The target is small ribosomal subunit protein bS16 from Rickettsia felis.

Target sequence (residues cited without a prefix): MAVKIRLARGGAKKRPFYRVVVANATAPRDGDFLEKVGTYNPMLASDNSERVVLKKDRIEYWLGTGAKPTERVAKFIEQAGVTLPEKVKKEMEVKAKNRKVRPSKKEAKEA

Starting antibody Fv (heavy chain H: and light chain L:, each numbered sequentially): VH: QVQLVQSGAEVKKPGASVKVSCKASGYTFTFPYMHWVRQAPGQGLEWMGYINVLLGRTKYHQNFKDRVTMTRDTSISTAYMELSRLRSDDTAVYYCARPLYPGSYSYSFAYWGQGTTVTVSS VL: DIVMSQSPSSLSASVGDRVTITCKSSQSLYDLVDEKNDLAWYQQKPGKSPKLLIYWASTRASGVPDRFSGSGSGTDFTLTISSLQPEDFATYYCQQWKDGVTFGQGTKLEIK

Modelled complex:
């Protein structure tokens, strides 16, 4: 079963606030999740320590089980000083290189 | 039925080391945090640190940082705590403990080993 | 370290009594990520390992009788036993995990 670490929206209108959550890949983006492992408040200044708050030990646990962070969450994880697994780093590098090509074979197949 | 079974009592002299084991059963080793807590006779509980048994990463309380080493052997589901340069005030019961579950982050310890008495006397 | 102060340090009570034990932390235990207070309560009998009673300040652990309840937030927390039973005579500890782990010094509950 695929598990992802991703952002889930919260907060009020005009005041976005995100939870960093671990969820099954098939779950709705803002639906049920397995564990809340952080917060992201984009309304705070970039130098405010509460802008991104991560439970580092919990994130390390889930990464160790094979959970895949989204690209945005992966950047938060690295900025917090947590090392991403090499497999995750390589997948992120491949996706970055392929960003400006036609839709992937997977997307074309499922369309 | 989660169980944590610890090694037996130890009698040591000052300056020696002790290594206590904690074998986990009744769950998969996917819940990786094993904590160590000690209790001196007639005293309260004192947290020593943890090991992430999957990754091998540790966090130690400042009071123990230069004397404690926590390790594990995943093939036998066993965590270890070694305390060096023992002093008489290290006489205590040493517990391993596991947090409730990973689905809701919490260092509330639902599972405890039976305790290992370590006596340090000259 | 966040200091955890329990009161009283000991008390005597009779079967059937209502008992409250308080725990005060030197800093707020409210965690922005959990949206809960990082506080637990334990029972320990002589020669035995601690037993988890309450976590998240007010959530009863599995198998813990309804007579045990937790309340409070921020820095002030209470464990209540609504009608003491003979098996409830023990030492009780609060514990925080907001920043590291520390325990209160304990409250010994004795039979009168």
């Amino acid at each position: 079963m695929a598990v992802k670490i991703r952002l889930a929206r919260g907060g009020a209108k005009k005041r976005p606030f995100y939870r960093v959550v671990v969820a099954n890949a098939t779950a709705p983006r803002d639906g049920d999740f397995l564990e809340k492992v952080g917060t992201y408040n984009p309304m705070l200044a970039s130098d405010n320590s509460e802008r991104v708050v991560l439970k580092k030990d919990r994130i390390e646990y889930w990464l160790g089980t094979g959970a895949k962070p989204t690209e945005r969450v992966a950047k938060f994880i690295e900025q917090a000083g947590v090392t991403l697994p090499e497999k995750v780093k390589k997948e992120m590098e491949v996706k970055a290189k392929n960003r400006k090509v036609r839709p992937s074979k997977k997307e074309a197949k499922e369309a | 039925q989660v169980q944590l079974v610890q090694s037996g009592a130890e009698v040591k002299k000052p300056g020696a080391s002790v290594k206590v084991s904690c074998k986990a059963s009744g769950y998969t080793f996917t819940f990786p945090y094993m904590h160590w807590v000690r209790q001196a006779p007639g005293q309260g509980l004192e947290w020593m640190g943890y090991i992430n048994v999957l990754l091998g990463r540790t966090k130690y309380h400042q009071n123990f940082k230069d004397r404690v080493t926590m390790t594990r052997d995943t093939s036998i589901s066993t965590a270890y705590m070694e305390l060096s340069r023992l002093r008489s005030d290290d006489t205590a019961v040493y517990y391993c403990a596991r947090p409730l579950y990973p689905g809701s982050y919490s260092y509330s310890f639902a599972y405890w080993g039976q305790g290992t008495t370590v006596t340090v006397s000259s | 370290d966040i200091v955890m102060s329990q009161s009283p340090s000991s008390l005597s009570a009779s079967v059937g009594d209502r008992v409250t034990i308080t725990c005060k932390s030197s800093q707020s235990l409210y965690d922005l990520v959990d949206e809960k207070n990082d506080l637990a309560w334990y029972q320990q009998k002589p020669g035995k390992s601690p037993k988890l009673l309450i976590y998240w300040a007010s959530t009863r652990a599995s198998g813990v009788p309804d007579r045990f309840s937790g309340s409070g937030s921020g820095t002030d927390f209470t464990l209540t036993i609504s009608s003491l039973q003979p098996e409830d005579f023990a030492t009780y500890y609060c514990q925080q995990w907001k920043d590291g782990v520390t325990f209160g010094q304990g409250t010994k509950l004795e039979i009168k």

All structures and binding outcomes here are computed predictions, not measurements.

## Trial 1

Suppose H:Phe31→Thr, H:Pro102→Tyr, H:Tyr105→Asp and L:Val33→Ile are made in the starting design, which has no reliable pose to read contacts from. Does it become a poorer binder?

Prediction: No, it fares just as poorly as before. These edits across three loops leave the pose unresolved, and the starting design remains the parent sequence.

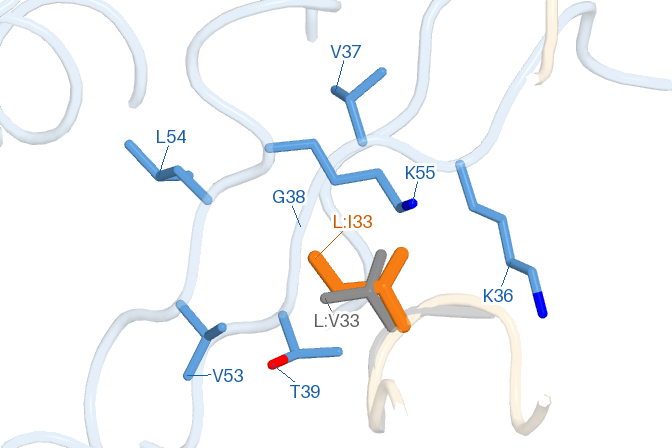
L:Val33→Ile near target Lys36, Val37 and Val53, with the old side chain gray, the new one orange and target residues blue. These views use one predicted model apiece and draw its polar contacts as dashes; the text follows the consensus of the predictions, so the two can differ.

## Trial 2

How do L:Asp34→Trp and L:Asp38→Glu, at CDR-L1 positions with no known contacts, affect binding strength?

Prediction: It stays equally poor. Adding a large ring and lengthening an acid yields no dependable pose, and both edits are dropped.

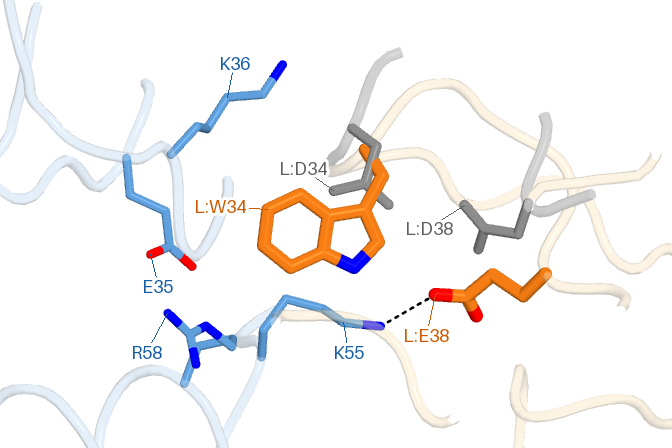
L:Asp34→Trp and L:Asp38→Glu with target Glu35, Lys36, Lys55 and Arg58.

## Trial 3

If the budget covers only variants that improve binding, does one with H:Phe31→Ile, H:Pro102→Gly, H:Tyr105→Ser and L:Asn37→His qualify?

Prediction: It doesn't; binding is roughly flat. Neither version has a trustworthy pose to explain this, and the parent sequence stands.

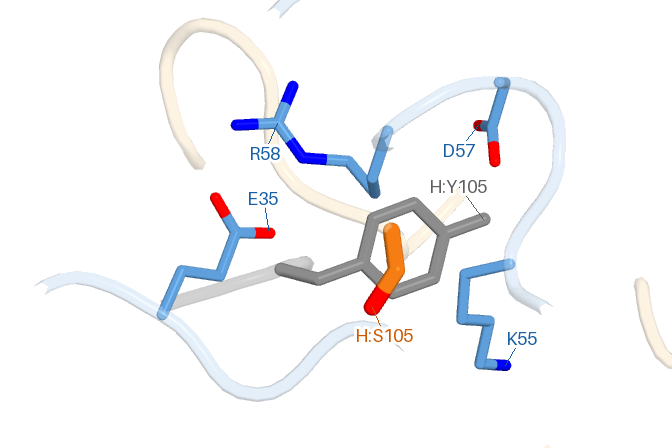
H:Tyr105→Ser with target Glu35, Lys55, Asp57 and Arg58.

## Trial 4

What is the verdict on L:Val33→Gln, which replaces a small hydrophobic side chain with a longer polar one: tighter, looser or the same?

Prediction: The same, and still poor. The pose remains uncertain, and valine stays.

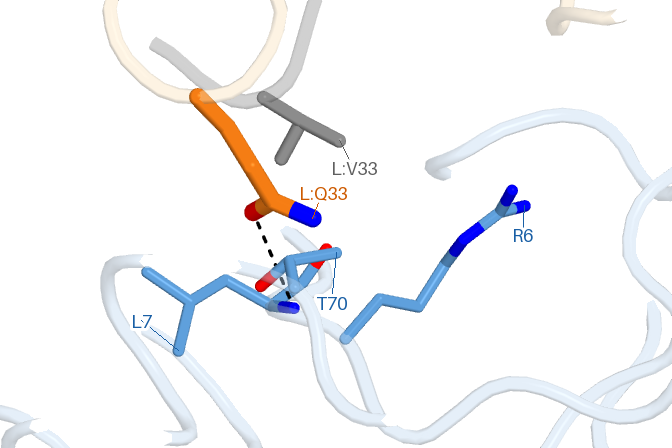
L:Val33→Gln with target Arg6, Leu7 and Thr70, the old binder overlaid on the new pose.

## Trial 5

Relative to the parent sequence, is a variant with H:Pro32→Val in CDR-H1 and H:Asn52→Ser in CDR-H2 tighter or looser?

Prediction: Neither; affinity is about level. No reliable contacts emerge, and neither edit is kept.

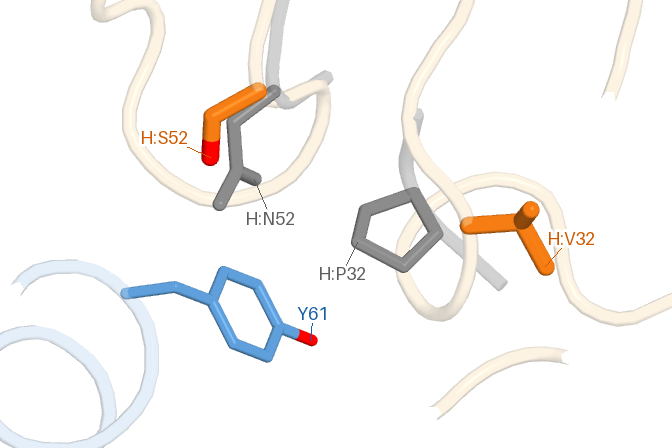
H:Pro32→Val and H:Asn52→Ser with target Tyr61, the old binder overlaid on the new pose.

## Trial 6

Suppose H:Thr30→Leu and L:Val33→Asn are present. Does binding suffer?

Prediction: No, it is as poor as before. The antibody still has no settled placement, and the parent sequence is unchanged.

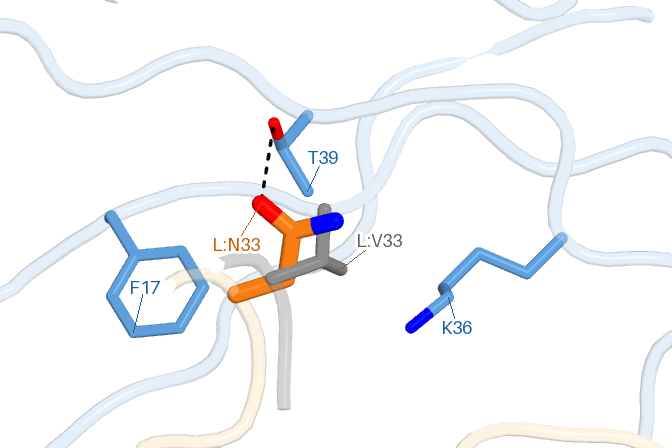
L:Val33→Asn with target Phe17, Lys36 and Thr39, the old binder overlaid on the new pose.

## Trial 7

What impact do H:Thr58→Ala in CDR-H2 and H:Gly103→Thr in CDR-H3 have? Neither old residue has defined contacts.

Prediction: Binding strength increases, and both edits are kept. A pose emerges in which H:Thr103 rests against target Trp62, while H:Ala58 makes no lasting contact. Threonine may add packing and restrain a flexible loop, though the two effects cannot be separated.

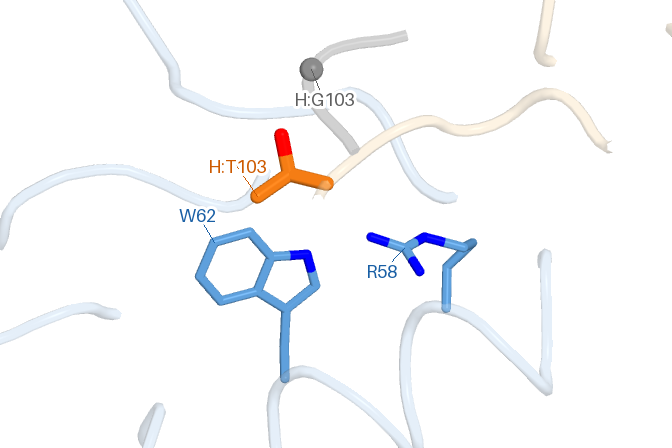
H:Gly103→Thr with target Arg58 and Trp62, the old binder overlaid on the new pose.

## Trial 8

H:Thr103→Lys replaces the residue lying against target Trp62. Does it earn a place in a budget reserved for improvements?

Prediction: It does; binding goes up, and lysine enters the parent sequence. It hydrogen-bonds to the backbone of target Phe33, while L:Glu35 loses a salt bridge to Lys36. Lysine's reach and terminal amine may suit this backbone site.

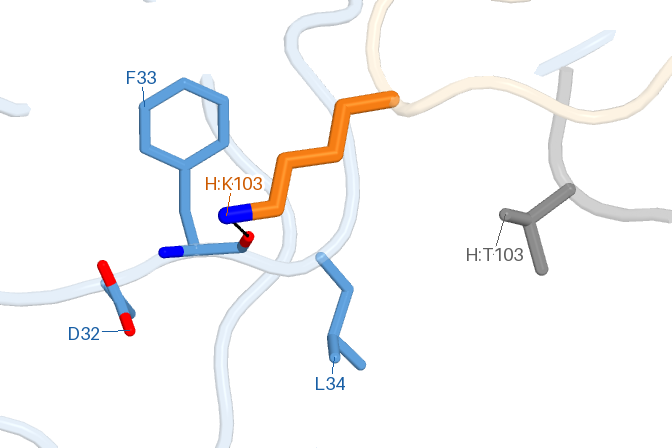
H:Thr103→Lys with target Asp32, Phe33 and Leu34, the old binder overlaid on the new pose.

## Trial 9

H:Tyr33→Phe removes the hydroxyl from a CDR-H1 ring touching target Arg58 and Tyr61. Is binding tighter, looser or the same?

Prediction: About the same, so tyrosine stays. The new ring touches only Tyr61, while H:Tyr50 gains packing and a hydrogen bond with Asp57. Gain and loss may cancel.

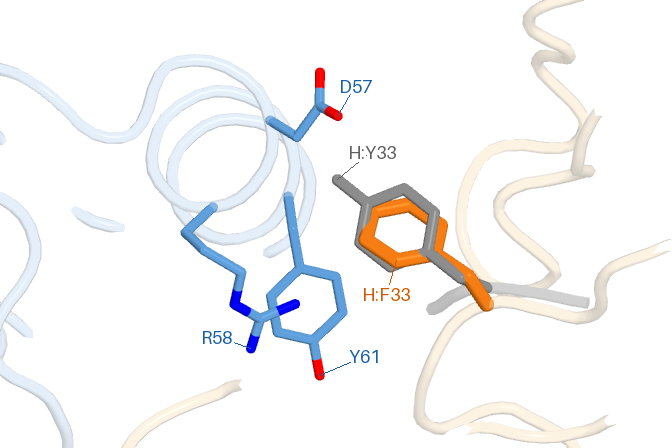
H:Tyr33→Phe with target Asp57, Arg58 and Tyr61.

## Trial 10

H:Leu55→Asn replaces a CDR-H2 residue touching target Gly64, and L:Asp34→Tyr replaces an acid salt-bridged to Lys55. Is this variant tighter or looser than the parent sequence?

Prediction: Tighter, and both edits carry forward. L:Tyr34 lies against Lys55, while H:Asn55 has no stable partner. The pose shifts: Arg58 gains packing from H:Phe31 and a hydrogen bond from the H:Thr30 backbone, and L:Glu35 regains its salt bridge to Lys36. The benefit may come from this broader reseating.

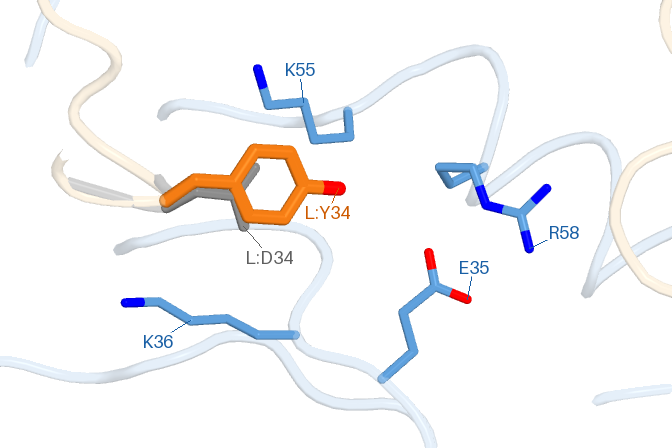
L:Asp34→Tyr with target Glu35, Lys36, Lys55 and Arg58.

## Trial 11

Suppose CDR-H1 carries H:Phe31→Lys and H:Tyr33→Phe. The old phenylalanine touches target Arg58, and the tyrosine packs against Asp57 and hydrogen-bonds to its backbone. Is the result a poorer binder?

Prediction: No, a better one, and both edits are kept. H:Lys31 meets Tyr61, H:Phe33 spans Asp57, Arg58 and Tyr61, and H:Leu54 settles onto Tyr61, Gly64 and Thr65. Wider packing along this helix plausibly outweighs losing the H:Thr30 hydrogen bond and L:Glu35 salt bridge. H:Tyr33→Phe alone is neutral in trial 9, so any benefit from it seems to depend on context.

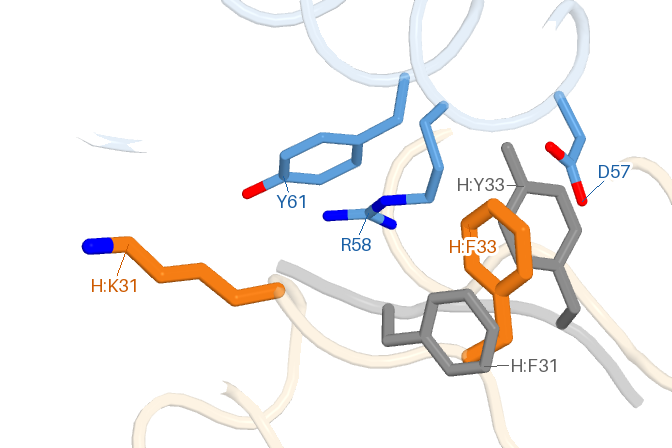
H:Phe31→Lys and H:Tyr33→Phe with target Asp57, Arg58 and Tyr61.

## Trial 12

How do H:Lys103→Thr and H:Ser106→Thr affect binding? The lysine touches target Phe33 and shares a backbone hydrogen bond with Lys36; the serine has no consistent contact.

Prediction: Binding strength falls sharply, and the pair is discarded. The H:Thr103 backbone bonds to Arg58 instead. H:Tyr50 and H:Tyr105 gain packing, but H:Lys31, H:Phe33 and H:Leu54 each lose a helix contact. A repositioned CDR-H3 may be unsettling its neighbours.

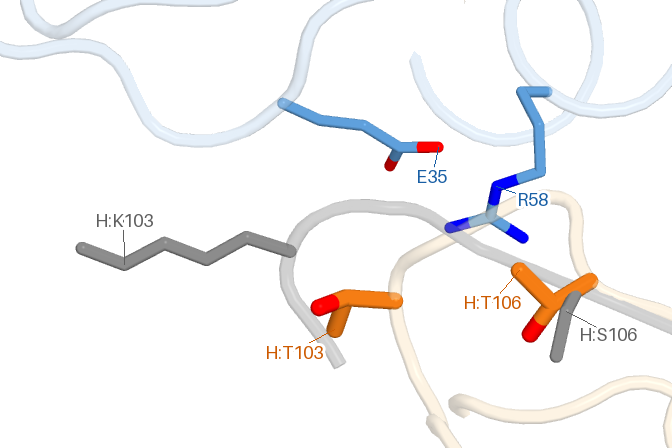
H:Lys103→Thr and H:Ser106→Thr with target Glu35 and Arg58, the old binder overlaid on the new pose.

## Trial 13

Consider H:Asn52→Leu, H:Pro102→Ser, H:Lys103→Thr and L:Tyr34→Asn. The old asparagine grazes target Tyr61, the proline has no regular partner, and the lysine holds Phe33 and the Lys36 backbone. The tyrosine also bonds to that backbone and lies against Lys36 and Lys55. If only improvements are funded, does this set qualify?

Prediction: It qualifies; binding rises slightly, and all four carry forward. H:Leu52 packs against Glu60 and Tyr61, while H:Thr103 covers target Phe33 and Leu34 and keeps the backbone bond. H:Ser102 and L:Asn34 only brush the target. Elsewhere, H:Asn55 hydrogen-bonds to Glu60, H:Tyr50 packs against Asp57, and L:Val33 trades a backbone bond to Lys36 for contact with Val37.

Added packing may narrowly repay the tyrosine's lost contacts. Given trials 8 and 12, the value of H:Thr103 appears to depend on its surroundings.

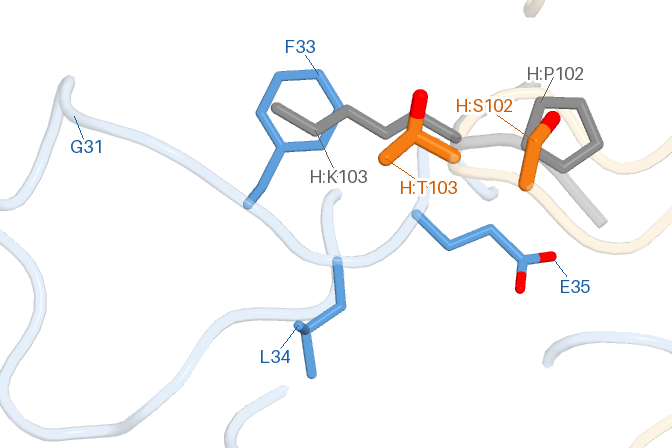
H:Lys103→Thr and H:Pro102→Ser with target Gly31, Phe33, Leu34 and Glu35.

## Trial 14

What is the verdict on H:Leu52→Glu with H:Ser104→Gly, where the leucine sits against target Glu60 and Tyr61 and the serine skims Lys36?

Prediction: Much looser, so neither is kept. H:Glu52 retains only Tyr61, and the backbones of H:Thr103 and H:Gly104 bond to Arg58. H:Lys59 gains a salt bridge to Asp57, but H:Phe33 leaves Asp57 and Arg58, and H:Tyr50 loses its hydrogen bond. Repulsion from Glu60 and a floppier CDR-H3 could both contribute.

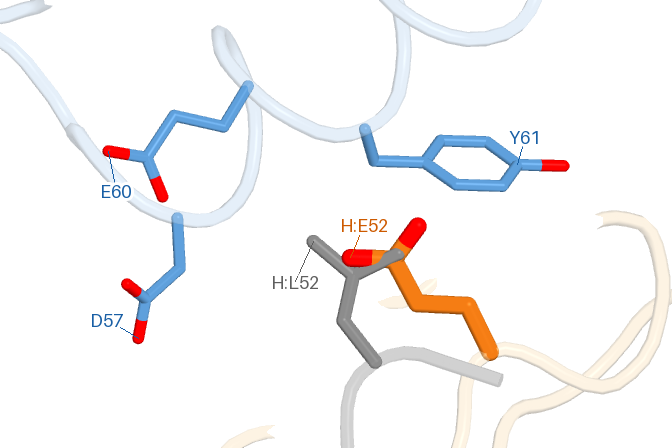
H:Leu52→Glu with target Asp57, Glu60 and Tyr61.

## Trial 15

L:Val33→Ser replaces a residue nestled among target Lys36, Val37, Gly38, Val53 and Lys55, and L:Glu35→Asp shortens an acid salt-bridged to Arg19. Is the variant tighter or looser than the parent sequence?

Prediction: Far looser, with no credible pose left, and both edits are rejected. Serine probably fills the valine's niche poorly, and aspartate may fall short of Arg19. Either could dominate.

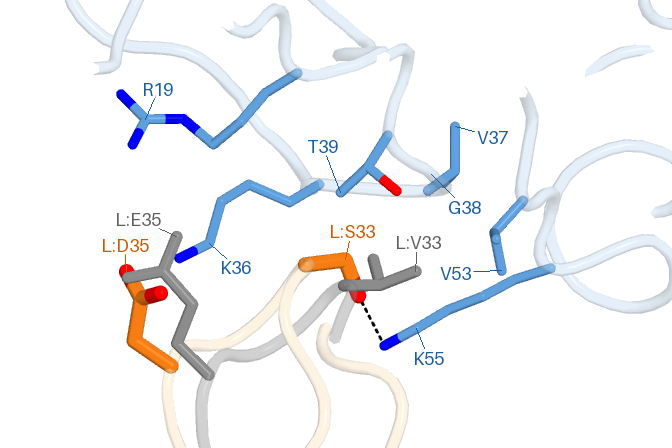
L:Val33→Ser and L:Glu35→Asp with target Arg19, Lys36, Val37, Val53 and Lys55.

## Trial 16

Suppose H:Leu52→Val shortens the residue on target Glu60 and Tyr61, and H:Ser102→Tyr enlarges one that grazes Leu34 and Glu35. Is the binder poorer?

Prediction: Yes, much poorer, and the parent sequence stands. H:Val52 scarcely reaches Tyr61, and the H:Tyr102 backbone bonds to Arg58. H:Lys59 and H:Tyr105 gain bonds to Asp57, but H:Phe33, H:Leu54 and H:Asn55 each lose a helix contact. Valine may be too short, and tyrosine's bulk may displace CDR-H3.

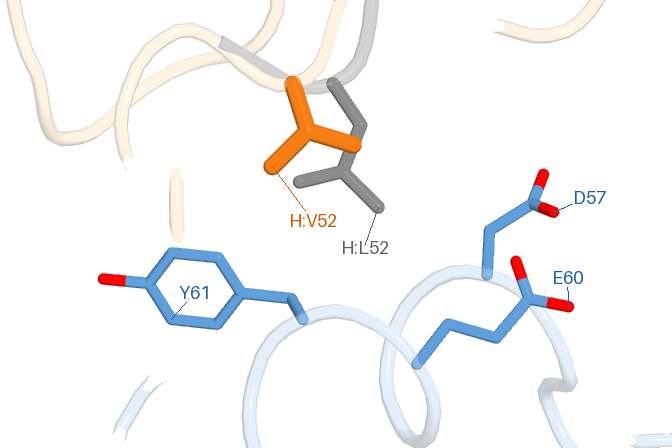
H:Leu52→Val with target Asp57, Glu60 and Tyr61.

## Trial 17

What is the impact of H:Lys31→Ile, H:Phe33→Gly, H:Tyr105→Gly and L:Asn34→Asp? The lysine touches target Tyr61, the phenylalanine covers Asp57, Arg58 and Tyr61, the tyrosine meets Glu35 and Arg58, and the asparagine brushes Lys36 and Lys55.

Prediction: Binding strength drops steeply, and all four are dropped. H:Gly33 has no lasting contact, and H:Tyr50, H:Leu52 and H:Leu54 lose packing. The backbones of H:Ile31 and H:Gly105 bond to Tyr61 and Glu35 respectively, while salt bridges join L:Asp34 to Lys55 and H:Lys59 to Asp57 and Glu60. These polar gains apparently cannot replace two aromatic rings.

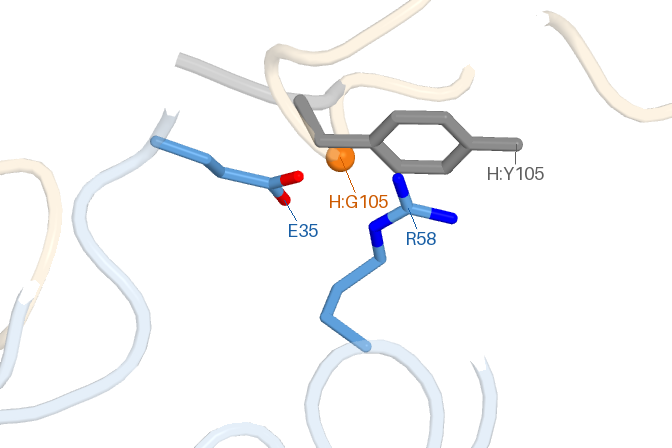
H:Tyr105→Gly with target Glu35 and Arg58.

## Trial 18

H:Asn55→Ile replaces a hydrogen-bond partner of target Glu60, and H:Tyr101→Gly removes a CDR-H3 ring with no persistent target contact. Does the pair fit a budget for improvements only?

Prediction: It doesn't; binding slips slightly, and neither is kept. H:Ile55 only grazes Gly64, and H:Gly101 remains unengaged. H:Tyr50 loses Asp57 and H:Phe33 loses Arg58, though new hydrogen bonds to Lys36 from H:Tyr105 and the L:Val33 backbone may soften the cost.

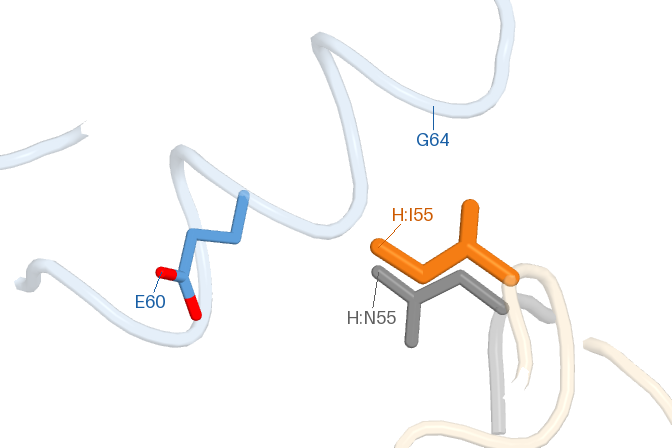
H:Asn55→Ile with target Glu60 and Gly64.

## What does this target want from a binder?

The best design comes from trial 13. It has a confidently modelled interface and is predicted to bind far better than the start.

Its sequence: VH: QVQLVQSGAEVKKPGASVKVSCKASGYTFTKPFMHWVRQAPGQGLEWMGYILVLNGRAKYHQNFKDRVTMTRDTSISTAYMELSRLRSDDTAVYYCARPLYSTSYSYSFAYWGQGTTVTVSS VL: DIVMSQSPSSLSASVGDRVTITCKSSQSLYDLVNEKNDLAWYQQKPGKSPKLLIYWASTRASGVPDRFSGSGSGTDFTLTISSLQPEDFATYYCQQWKDGVTFGQGTKLEIK

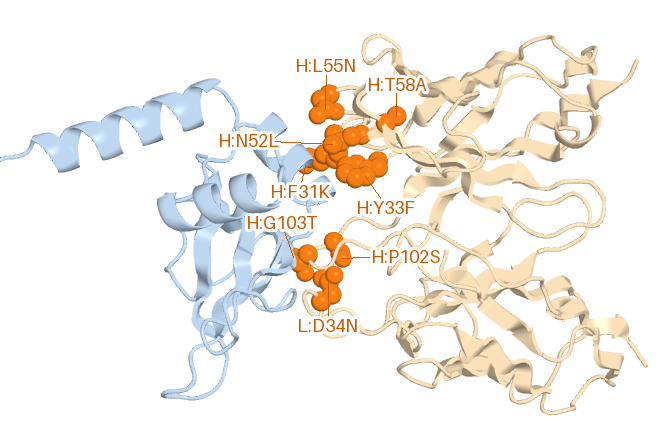
The whole final complex, with the target pale blue, the binder pale orange and side chains that differ from the start as orange spheres.

The predictions favor broad packing along the target helix from Asp57 to Thr65. An aromatic ring at H:33, leucines at H:52 and H:54, and the long side chain of H:Lys31 gather around Tyr61. Polar partners serve the helix's acids: H:Tyr50 hydrogen-bonds to Asp57, while Glu60 takes a hydrogen bond from H:Asn55 and a salt bridge from H:Arg57.

In CDR-H3, they favor threonine or lysine at H:103, placed against target Phe33 with its backbone bonded to Lys36, and a ring at H:105 against Glu35 and Arg58. In CDR-L1, the favored arrangement sets hydrophobic L:Val33 on the target's strands and L:Leu32 against Glu50, flanked by the acids L:Asp31 and L:Glu35, which pair with Lys55 and Arg19.

The predictions disfavor variants that shorten or charge H:Leu52, strip the rings from H:33 and H:105, or combine a polar L:33 with a shorter acid at L:35, although each of these lessons rests on grouped edits. New polar bonds are no guarantee either: CDR-H3 backbone bonds to Arg58 and H:Lys59 salt bridges repeatedly accompany lost helix packing and much weaker predicted binding.